# Interface mutations in a minibinder against a DUF7684 domain-containing protein

The binding site on the DUF7684 domain-containing protein posed a mixed chemical problem. Aromatic and aliphatic side chains on its helices and strands lay among many aspartates and glutamates, so a binder had to cover nonpolar surface in strongly acidic surroundings.

Target sequence: MEKDCLDIRSYRIRANEAVHLSLPEQSYYIILAVNTDQILPEWRNWICEQIVYSRLCIQAMVAGHECSIWDDVLDETYLGFYNDQPPVDHCFMTTWHENETLEDITEFAKFSMELENVSNLVIVHIE

Starting 65-residue minibinder: QRESRRIIKELLEFVEDLAQALEDYENNGYSGKVKFRGRSKEKIKEILEKYEEALEEEIEELEKQ

Structure prediction before any mutation:
Amino acid sequence: MEKDCLDIRSYRIRANEAVHLSLPEQSYYIILAVNTDQILPEWRNWICEQIVYSRLCIQAMVAGHECSIWDDVLDETYLGFYNDQPPVDHCFMTTWHENETLEDITEFAKFSMELENVSNLVIVHIE
Amino acid sequence: QRESRRIIKELLEFVEDLAQALEDYENNGYSGKVKFRGRSKEKIKEILEKYEEALEEEIEELEKQ
Repeated sequence: MEKDCLDIRSYRIRANEAVHLSLPEQSYYIILAVNTDQILPEWRNWICEQIVYSRLCIQAMVAGHECSIWDDVLDETYLGFYNDQPPVDHCFMTTWHENETLEDITEFAKFSMELENVSNLVIVHIE
Repeated sequence: QRESRRIIKELLEFVEDLAQALEDYENNGYSGKVKFRGRSKEKIKEILEKYEEALEEEIEELEKQ
């Protein structure tokens, strides 16, 4: 790959349907673009668990419908996974974004990834 | 230049959110868009300093233009 190569994978999943996210085997950022408000809380939990249990997500960025709720659930899932005692050297940040375009969010993610020395970005469109 | 200003805006907002997260950590609260619960205060400060430096560098680059 090129000197500044980023591995960006982008795909769509349907809300409330059983799915296993396609996640990198190295540290990654994830953007969840939520395009529906018809989401079962249990399904949201399961998606957040997949991200948190991977142990490789450095930052999860949520945009769209109920993005602050998604952010809360990601944080709660993270704390639950580690029994409120996350590893000292582990970093997991969650953010939620209102009134921002996916282009702007992605550009910030790339900037932040360079600072954090992370080369994998996942963009998931939830429909 | 336009992308530099957009990055500066996003960085400023993120830095403000990180600073709020540090304050929330000290007060056992939650009020901001960035969450660090269950992490050390030292780690939060380290991250904040990193992004503050990045913000300063981007502003300097813009001012040279």

All structures and binding effects described here were predicted computationally, and none was measured. Each mutant was made from the best design so far and compared with it, and all mutations were in the binder.

## 1. Phe36Leu, Arg39Tyr and Ile47Leu

Carrying Phe36Leu, Arg39Tyr and Ile47Leu, the binder was predicted to interact with the target far more weakly than the starting design. Its strand residue Phe36 and second-helix residue Ile47 had both rested against target Met93, while Arg39, in a loop, had contacted target Phe92 and hydrogen-bonded to its backbone. The mutant could not be placed reliably on the target, and the loss could not be traced to one mutation.

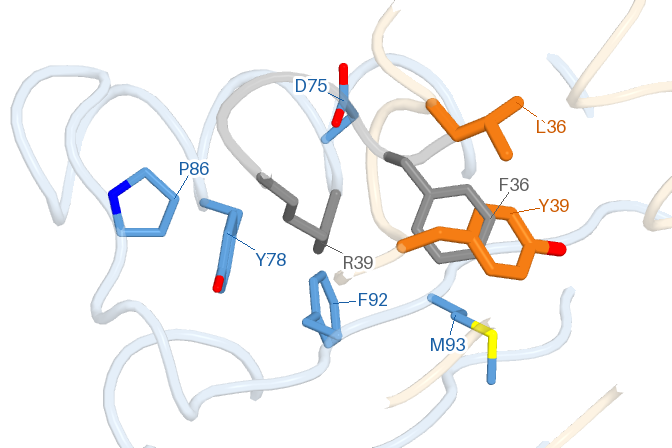
Arg39Tyr and Phe36Leu are overlaid on the earlier pose, with old side chains in gray, new ones in orange and target Asp75, Tyr78, Pro86, Phe92 and Met93 in blue. Dashes in these pictures mark polar contacts in a single prediction; a bond that most other predictions lack is treated as absent in the text.

## 2. Tyr51Gln and Ala54Ile

Tyr51Gln with Ala54Ile severely impaired predicted binding. In the binder's second helix, Tyr51 had hydrogen-bonded to target Ser112 and Glu116 and lain against Leu115, while Ala54 had met target Phe111 and Leu115. No dependable binding mode emerged. Glutamine may have been unable to replace the ring and hydroxyl of tyrosine, or isoleucine may have crowded a space suited to a methyl group.

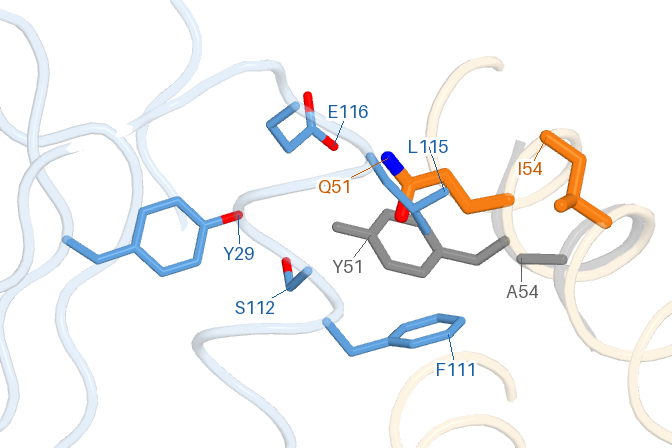
Tyr51Gln and Ala54Ile are overlaid on the earlier pose near target Phe111, Ser112, Leu115 and Glu116.

## 3. Phe14Trp and Lys50Phe

The computed effect of Phe14Trp and Lys50Phe was unfavorable for binding. Phe14, in the binder's first helix, had contacted target Met93 and Phe108, and Lys50, in the second, had formed a salt bridge with target Glu116. The mutant's placement was uncertain, but phenylalanine could not supply that charge pair, and the larger indole may have fitted poorly.

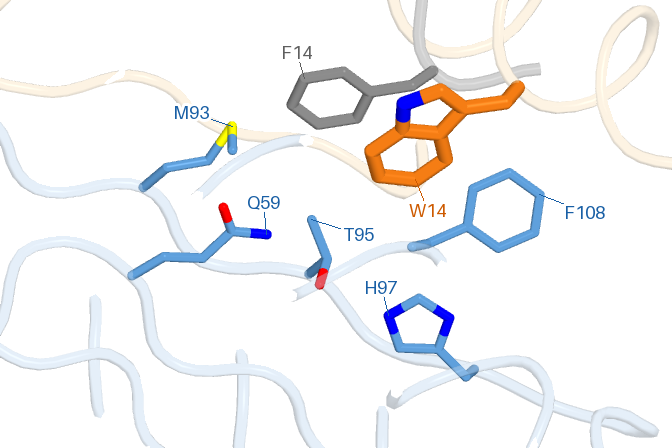
Phe14Trp is shown with target Gln59, Met93, Thr95, His97 and Phe108.

## 4. Glu10Ser, Arg39Tyr and Ile47Leu

Put simply, Glu10Ser, Arg39Tyr and Ile47Leu made the modelled binder hold the target far more tightly. First-helix Glu10 had sat close to target Glu100 and Asp104, and serine plausibly relieved that repulsion while keeping the contact with target Phe108. Binder Tyr39 gave up arginine's hydrogen bond but lay against target Cys91 and Phe92, whereas Leu47 only grazed target Met93 and Glu116.

The binder's strand also engaged further: Val34 reached target Met93, and Arg37 gained a contact with target Tyr78 and a backbone hydrogen bond to Phe92. No single mutation could be credited, and all three were carried forward.

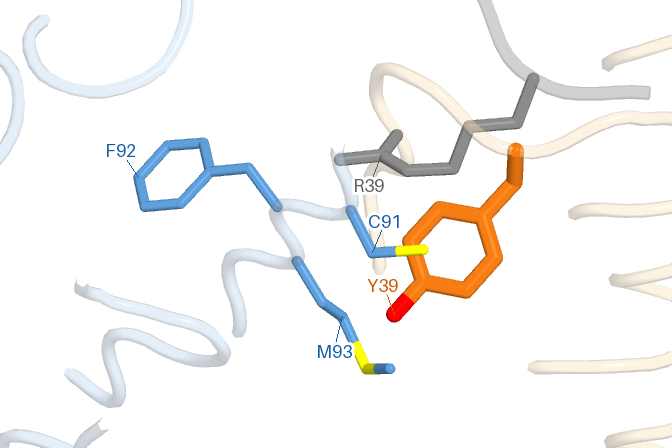
Arg39Tyr is shown with target Cys91, Phe92 and Met93, with the previous binder overlaid on the new pose.

## 5. Arg6Leu and Lys33Leu

The prediction for Arg6Leu with Lys33Leu was a large loss in affinity. In the first helix, Leu6 still touched target Asp104 but could not form arginine's salt bridge. Binder loop residue Lys33 had lain against target Trp96, whereas leucine found no lasting partner. Binder Val34 also lost target Met93 and Thr95, and Lys35 lost its salt bridge to target Asp71, suggesting that the adjoining strand had loosened.

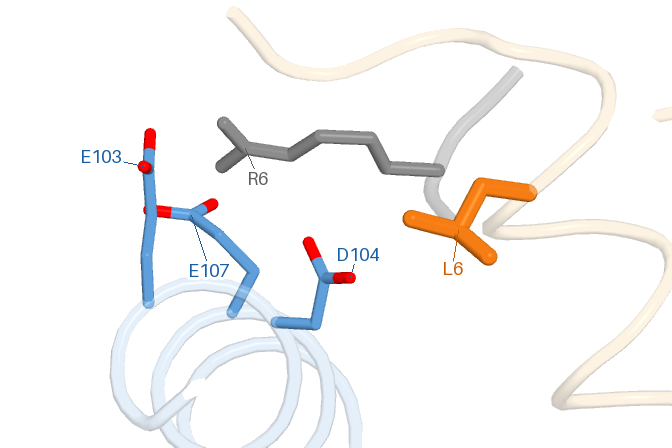
Arg6Leu is shown with target Glu103, Asp104 and Glu107.

## 6. Arg6Trp, Lys50Met and Tyr51Leu

With Arg6Trp, Lys50Met and Tyr51Leu, the predicted interaction was far weaker than that of the best design so far. The original residues had supplied salt bridges to target Asp104 and Glu116 and hydrogen bonds to Ser112 and Glu116. No reliable complex was obtained, and the added nonpolar surface apparently could not compensate for these polar interactions.

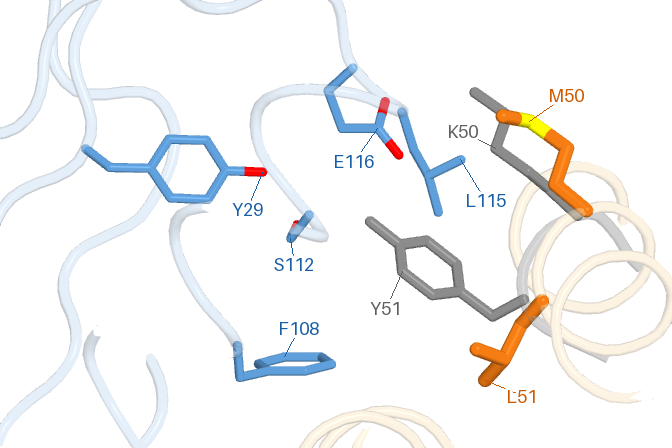
Tyr51Leu and Lys50Met are overlaid on the earlier pose near target Phe108, Ser112, Leu115 and Glu116.

## 7. Arg6His, Gly38Ser and Tyr39Phe

Arg6His, Gly38Ser and Tyr39Phe together impaired modelled binding. His6 contacted target Asp104 and hydrogen-bonded to its backbone in place of the salt bridge. In the binder's loop, Gly38 had brushed target Pro86, Pro87, His90 and Cys91, whereas serine met target Tyr78 and Leu79. Phe39 kept tyrosine's contacts and added target Met93.

The binder shifted, bringing its Ile7 onto target Phe108 but separating its Lys33 and Val34 from target Trp96, Met93 and Thr95. The losses probably outweighed the new contacts.

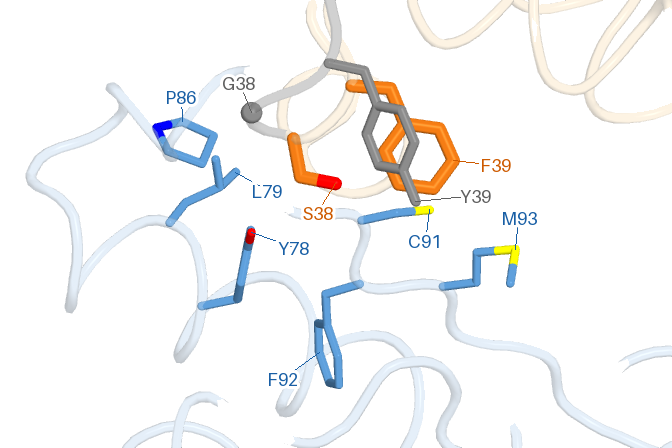
Gly38Ser and Tyr39Phe are shown with target Tyr78, Leu79, Pro86, Cys91, Phe92 and Met93, with the previous binder overlaid on the new pose.

## 8. Tyr51Thr and Ala54Leu

The predicted effect of Tyr51Thr and Ala54Leu was strongly unfavorable for binding, and the mutant had no well-defined position on the target. Threonine retained a hydroxyl but was probably too short to reproduce tyrosine's bonds to target Ser112 and Glu116. Leucine added bulk where alanine had met target Phe111. As in mutant 2, the two explanations could not be separated.

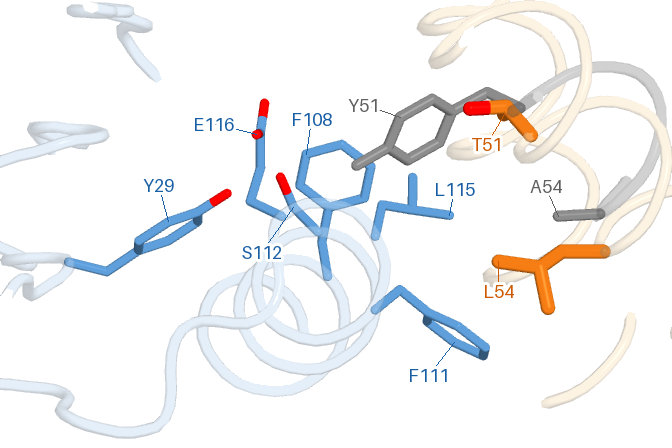
Tyr51Thr and Ala54Leu are shown with target Phe108, Phe111, Ser112, Leu115 and Glu116.

## 9. Phe14Ala and Val34Ser

In short, Phe14Ala and Val34Ser were expected to make the binder hold far less tightly. Phe14 had covered target Met93 and Phe108, and Val34 had contacted target Met93 and Thr95 from the binder's strand. Both mutations removed nonpolar surface around the same methionine, which may explain why no convincing complex was found.

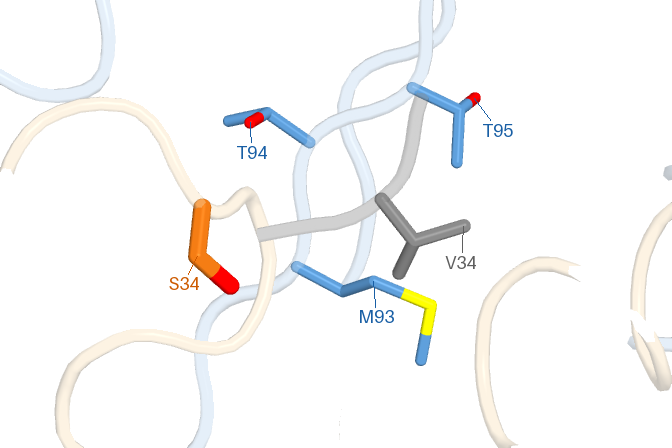
Val34Ser is overlaid on the earlier pose near target Met93, Thr94 and Thr95.

## 10. Lys35Leu, Arg37Gln and Gly38Ile

For Lys35Leu, Arg37Gln and Gly38Ile, the computed result was a large loss in affinity. Strand residue Lys35 had formed salt bridges with target Asp71 and Asp72 and a backbone hydrogen bond with Thr94, while leucine made no persistent contact. Arg37 had paired with target Asp75 and bonded to the Phe92 backbone, while glutamine only skimmed target Leu79.

Ile38 gained contacts with target Asp75, Tyr78 and Leu79, but binder Lys33 and Val34 lost their packing. This pattern suggested that the strand had largely peeled away.

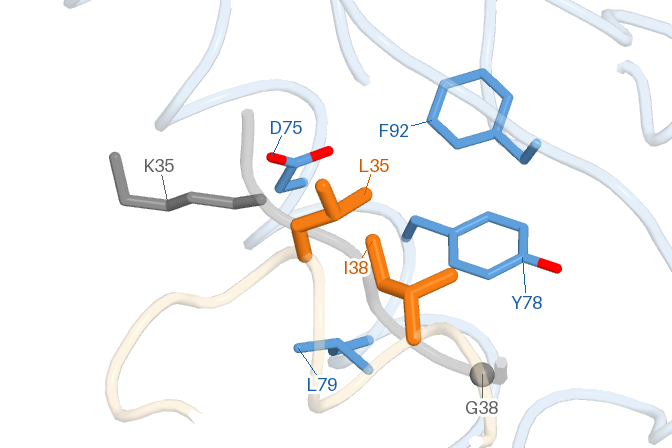
Gly38Ile and Lys35Leu are shown with target Asp75, Tyr78, Leu79 and Phe92, with the previous binder overlaid on the new pose.

## 11. Glu13Asp, Arg37His and Tyr51Glu

Carrying Glu13Asp, Arg37His and Tyr51Glu, the binder formed a far weaker predicted interaction than the best design so far, with no trustworthy geometry. Asp13 preserved a first-helix negative charge that had lain near target Glu100. Histidine, being mostly neutral, was unlikely to maintain the salt bridge to target Asp75. Glu51 put a carboxylate where tyrosine had bonded to target Glu116, possibly adding repulsion.

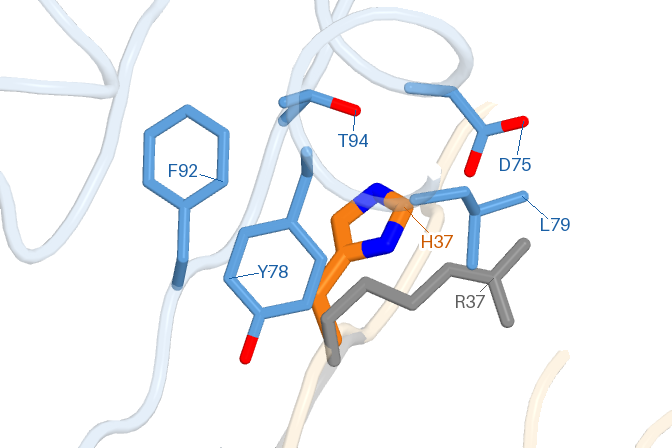
Arg37His is shown with target Asp75, Tyr78, Leu79, Phe92 and Thr94.

## 12. Lys35Phe and Glu58Arg

Lys35Phe with Glu58Arg greatly impaired computed binding. Phe35 kept the contact with target Asp75 and the backbone bond to Thr94, but lost the salt bridges to Asp71 and Asp72. In the second helix, Arg58 touched target Phe111 as glutamate had. Binder Lys50 gained a contact with target Leu115, and Tyr51 lost its hydrogen bond to target Glu116. Because the backbone bond survived, the missing charge pairs were a plausible cause, although Lys35Phe was not tested alone.

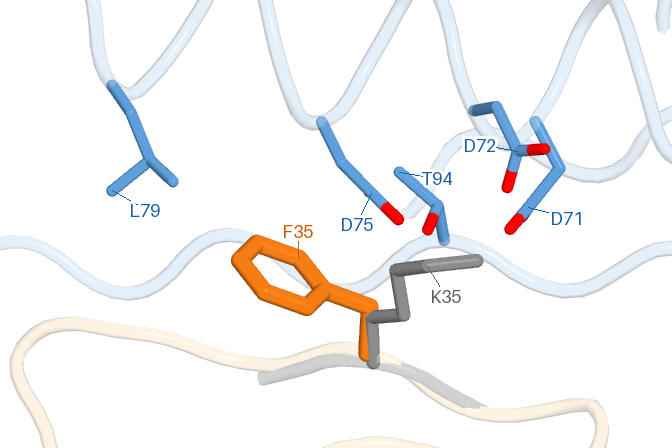
Lys35Phe is shown with target Asp71, Asp72, Asp75, Leu79 and Thr94.

## 13. Glu26Asp and Phe36Leu

The modelled effect of Glu26Asp and Phe36Leu was strongly favorable for binding, and both were carried forward. First-helix position 26 had no stable target contact before or after, and Leu36 rested on target Met93 as phenylalanine had. Binder Tyr51 gained packing against target Glu116, but the contacts did not explain so large an improvement.

Phe36Leu had also been part of mutant 1, which differed from this design only in lacking Glu10Ser and Glu26Asp. The contrast showed that a poor combination need not rule out its individual mutations.

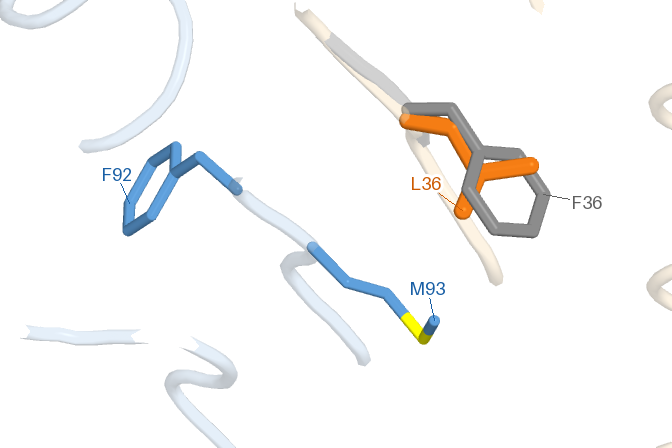
Phe36Leu is shown with target Phe92 and Met93.

## 14. Arg6Val, Phe14Asn and Lys35Arg

Put simply, Arg6Val, Phe14Asn and Lys35Arg were predicted to make the binder hold far less tightly, and its placement was unresolved. Valine removed the charge that had paired with target Glu103 and Asp104, and asparagine replaced the ring on target Met93 and Phe108 with a small polar group. Arg35 conserved the charge that had faced target Asp71 and Asp72, but its own effect could not be judged.

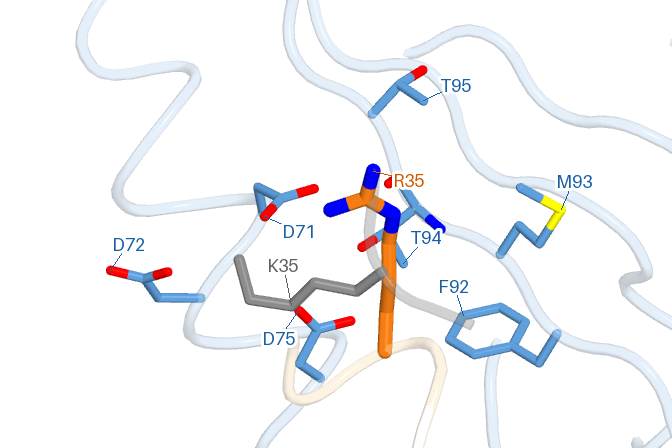
Lys35Arg is shown with target Asp71, Asp72, Asp75 and Phe92 through Thr95.

## 15. Leu11Ile and Val34Met

The prediction for Leu11Ile with Val34Met was no real difference in affinity. First-helix Ile11 retained leucine's contacts with target Phe108 and Phe111, and Met34 retained valine's with target Met93 and Thr95. Binder Tyr39 and Tyr51 gained contacts with target Met93 and Phe108, respectively. These nonpolar exchanges appeared to be tolerated as a pair, but neither was carried forward.

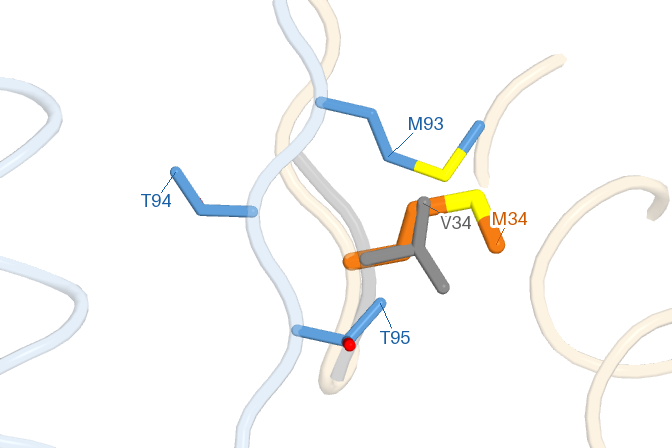
Val34Met is shown with target Met93, Thr94 and Thr95.

## 16. Ile7Glu, Leu11Trp and Lys50Val

With Ile7Glu, Leu11Trp and Lys50Val, the computed interaction was far weaker than that of the best design so far. First-helix Ile7 had lain against target Glu107 and Phe111, whereas glutamate brought a like charge near target Asp104. Trp11 still contacted target Phe108 and Phe111, and Val50 traded the salt bridge to target Glu116 for contact with Leu115.

Binder Phe14 and Tyr51 gained some packing, but Arg6, Ser10 and Tyr51 respectively lost a salt bridge to target Glu103, a contact with Phe108 and a hydrogen bond to Glu116. Poorer charge complementarity probably contributed.

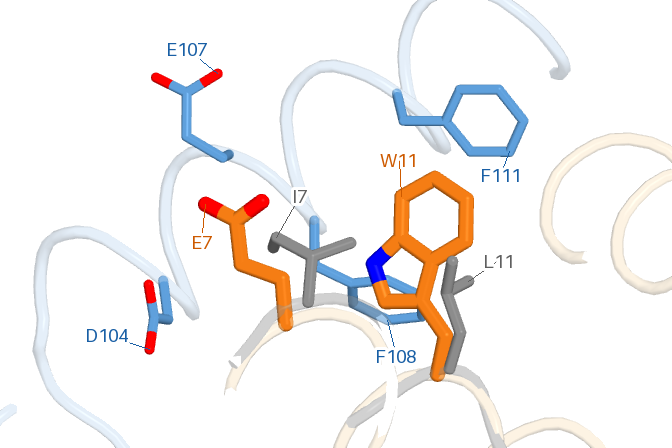
Ile7Glu and Leu11Trp are shown with target Asp104, Glu107, Phe108 and Phe111, with the previous binder overlaid on the new pose.

## 17. Phe14Ile, Gly32Trp and Glu58Val

Phe14Ile, Gly32Trp and Glu58Val sharply impaired predicted binding and left no credible bound arrangement. Isoleucine may not have spanned target Met93 and Phe108 as the phenyl ring had. Tryptophan could have strained or crowded the binder loop where glycine had lightly touched target Trp96. Valine, a poor helix former, replaced a helical residue that had contacted target Phe111.

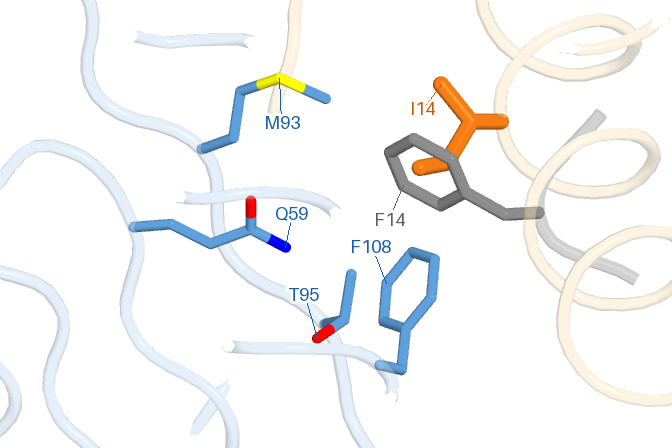
Phe14Ile is shown with target Gln59, Met93, Thr95 and Phe108.

## The resulting design and the target's preferences

The best design overall was mutant 13, which carried Glu10Ser, Glu26Asp, Phe36Leu, Arg39Tyr and Ile47Leu. It had a confidently modelled interface and was predicted to bind far better than the starting design.

Final sequence: QRESRRIIKSLLEFVEDLAQALEDYDNNGYSGKVKLRGYSKEKIKELLEKYEEALEEEIEELEKQ

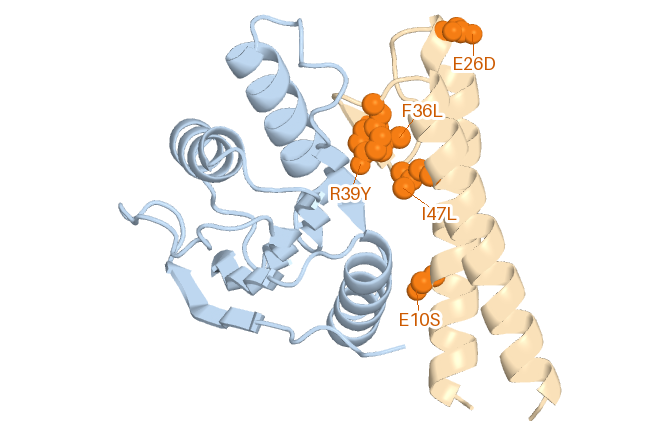
The whole final complex is shown with the target in pale blue, the binder in pale orange and the side chains that differ from the start as orange spheres.

The predictions favored a binder that paired its backbone with the target's, with binder residues 33, 35, 37 and 38 hydrogen-bonded to target Trp96, Thr94, Phe92 and Asp89. Nonpolar side chains at binder positions 14, 34 and 36 covered target Met93, while positions 7, 11, 14 and 54 covered the patch formed by target Phe108 and Phe111. Binder Tyr51 combined packing with hydrogen bonds to target Ser112 and Glu116. Every mutant that replaced Phe14 or Tyr51 lost a defined binding mode, although each also carried other mutations.

Around this core, the predictions favored positive charge facing the acids: binder Arg6 with target Glu103 and Asp104, Lys35 with Asp71 and Asp72, Arg37 with Asp75, and Lys50 with Glu116. A small neutral residue at binder position 10, leucine at 36 and tyrosine at 39 belonged to the favorable combinations. The predictions disfavored combinations that traded salt bridges for nonpolar contacts, introduced carboxylates at binder positions 7 or 51, or enlarged the binder's Gly32, Gly38 or Ala54.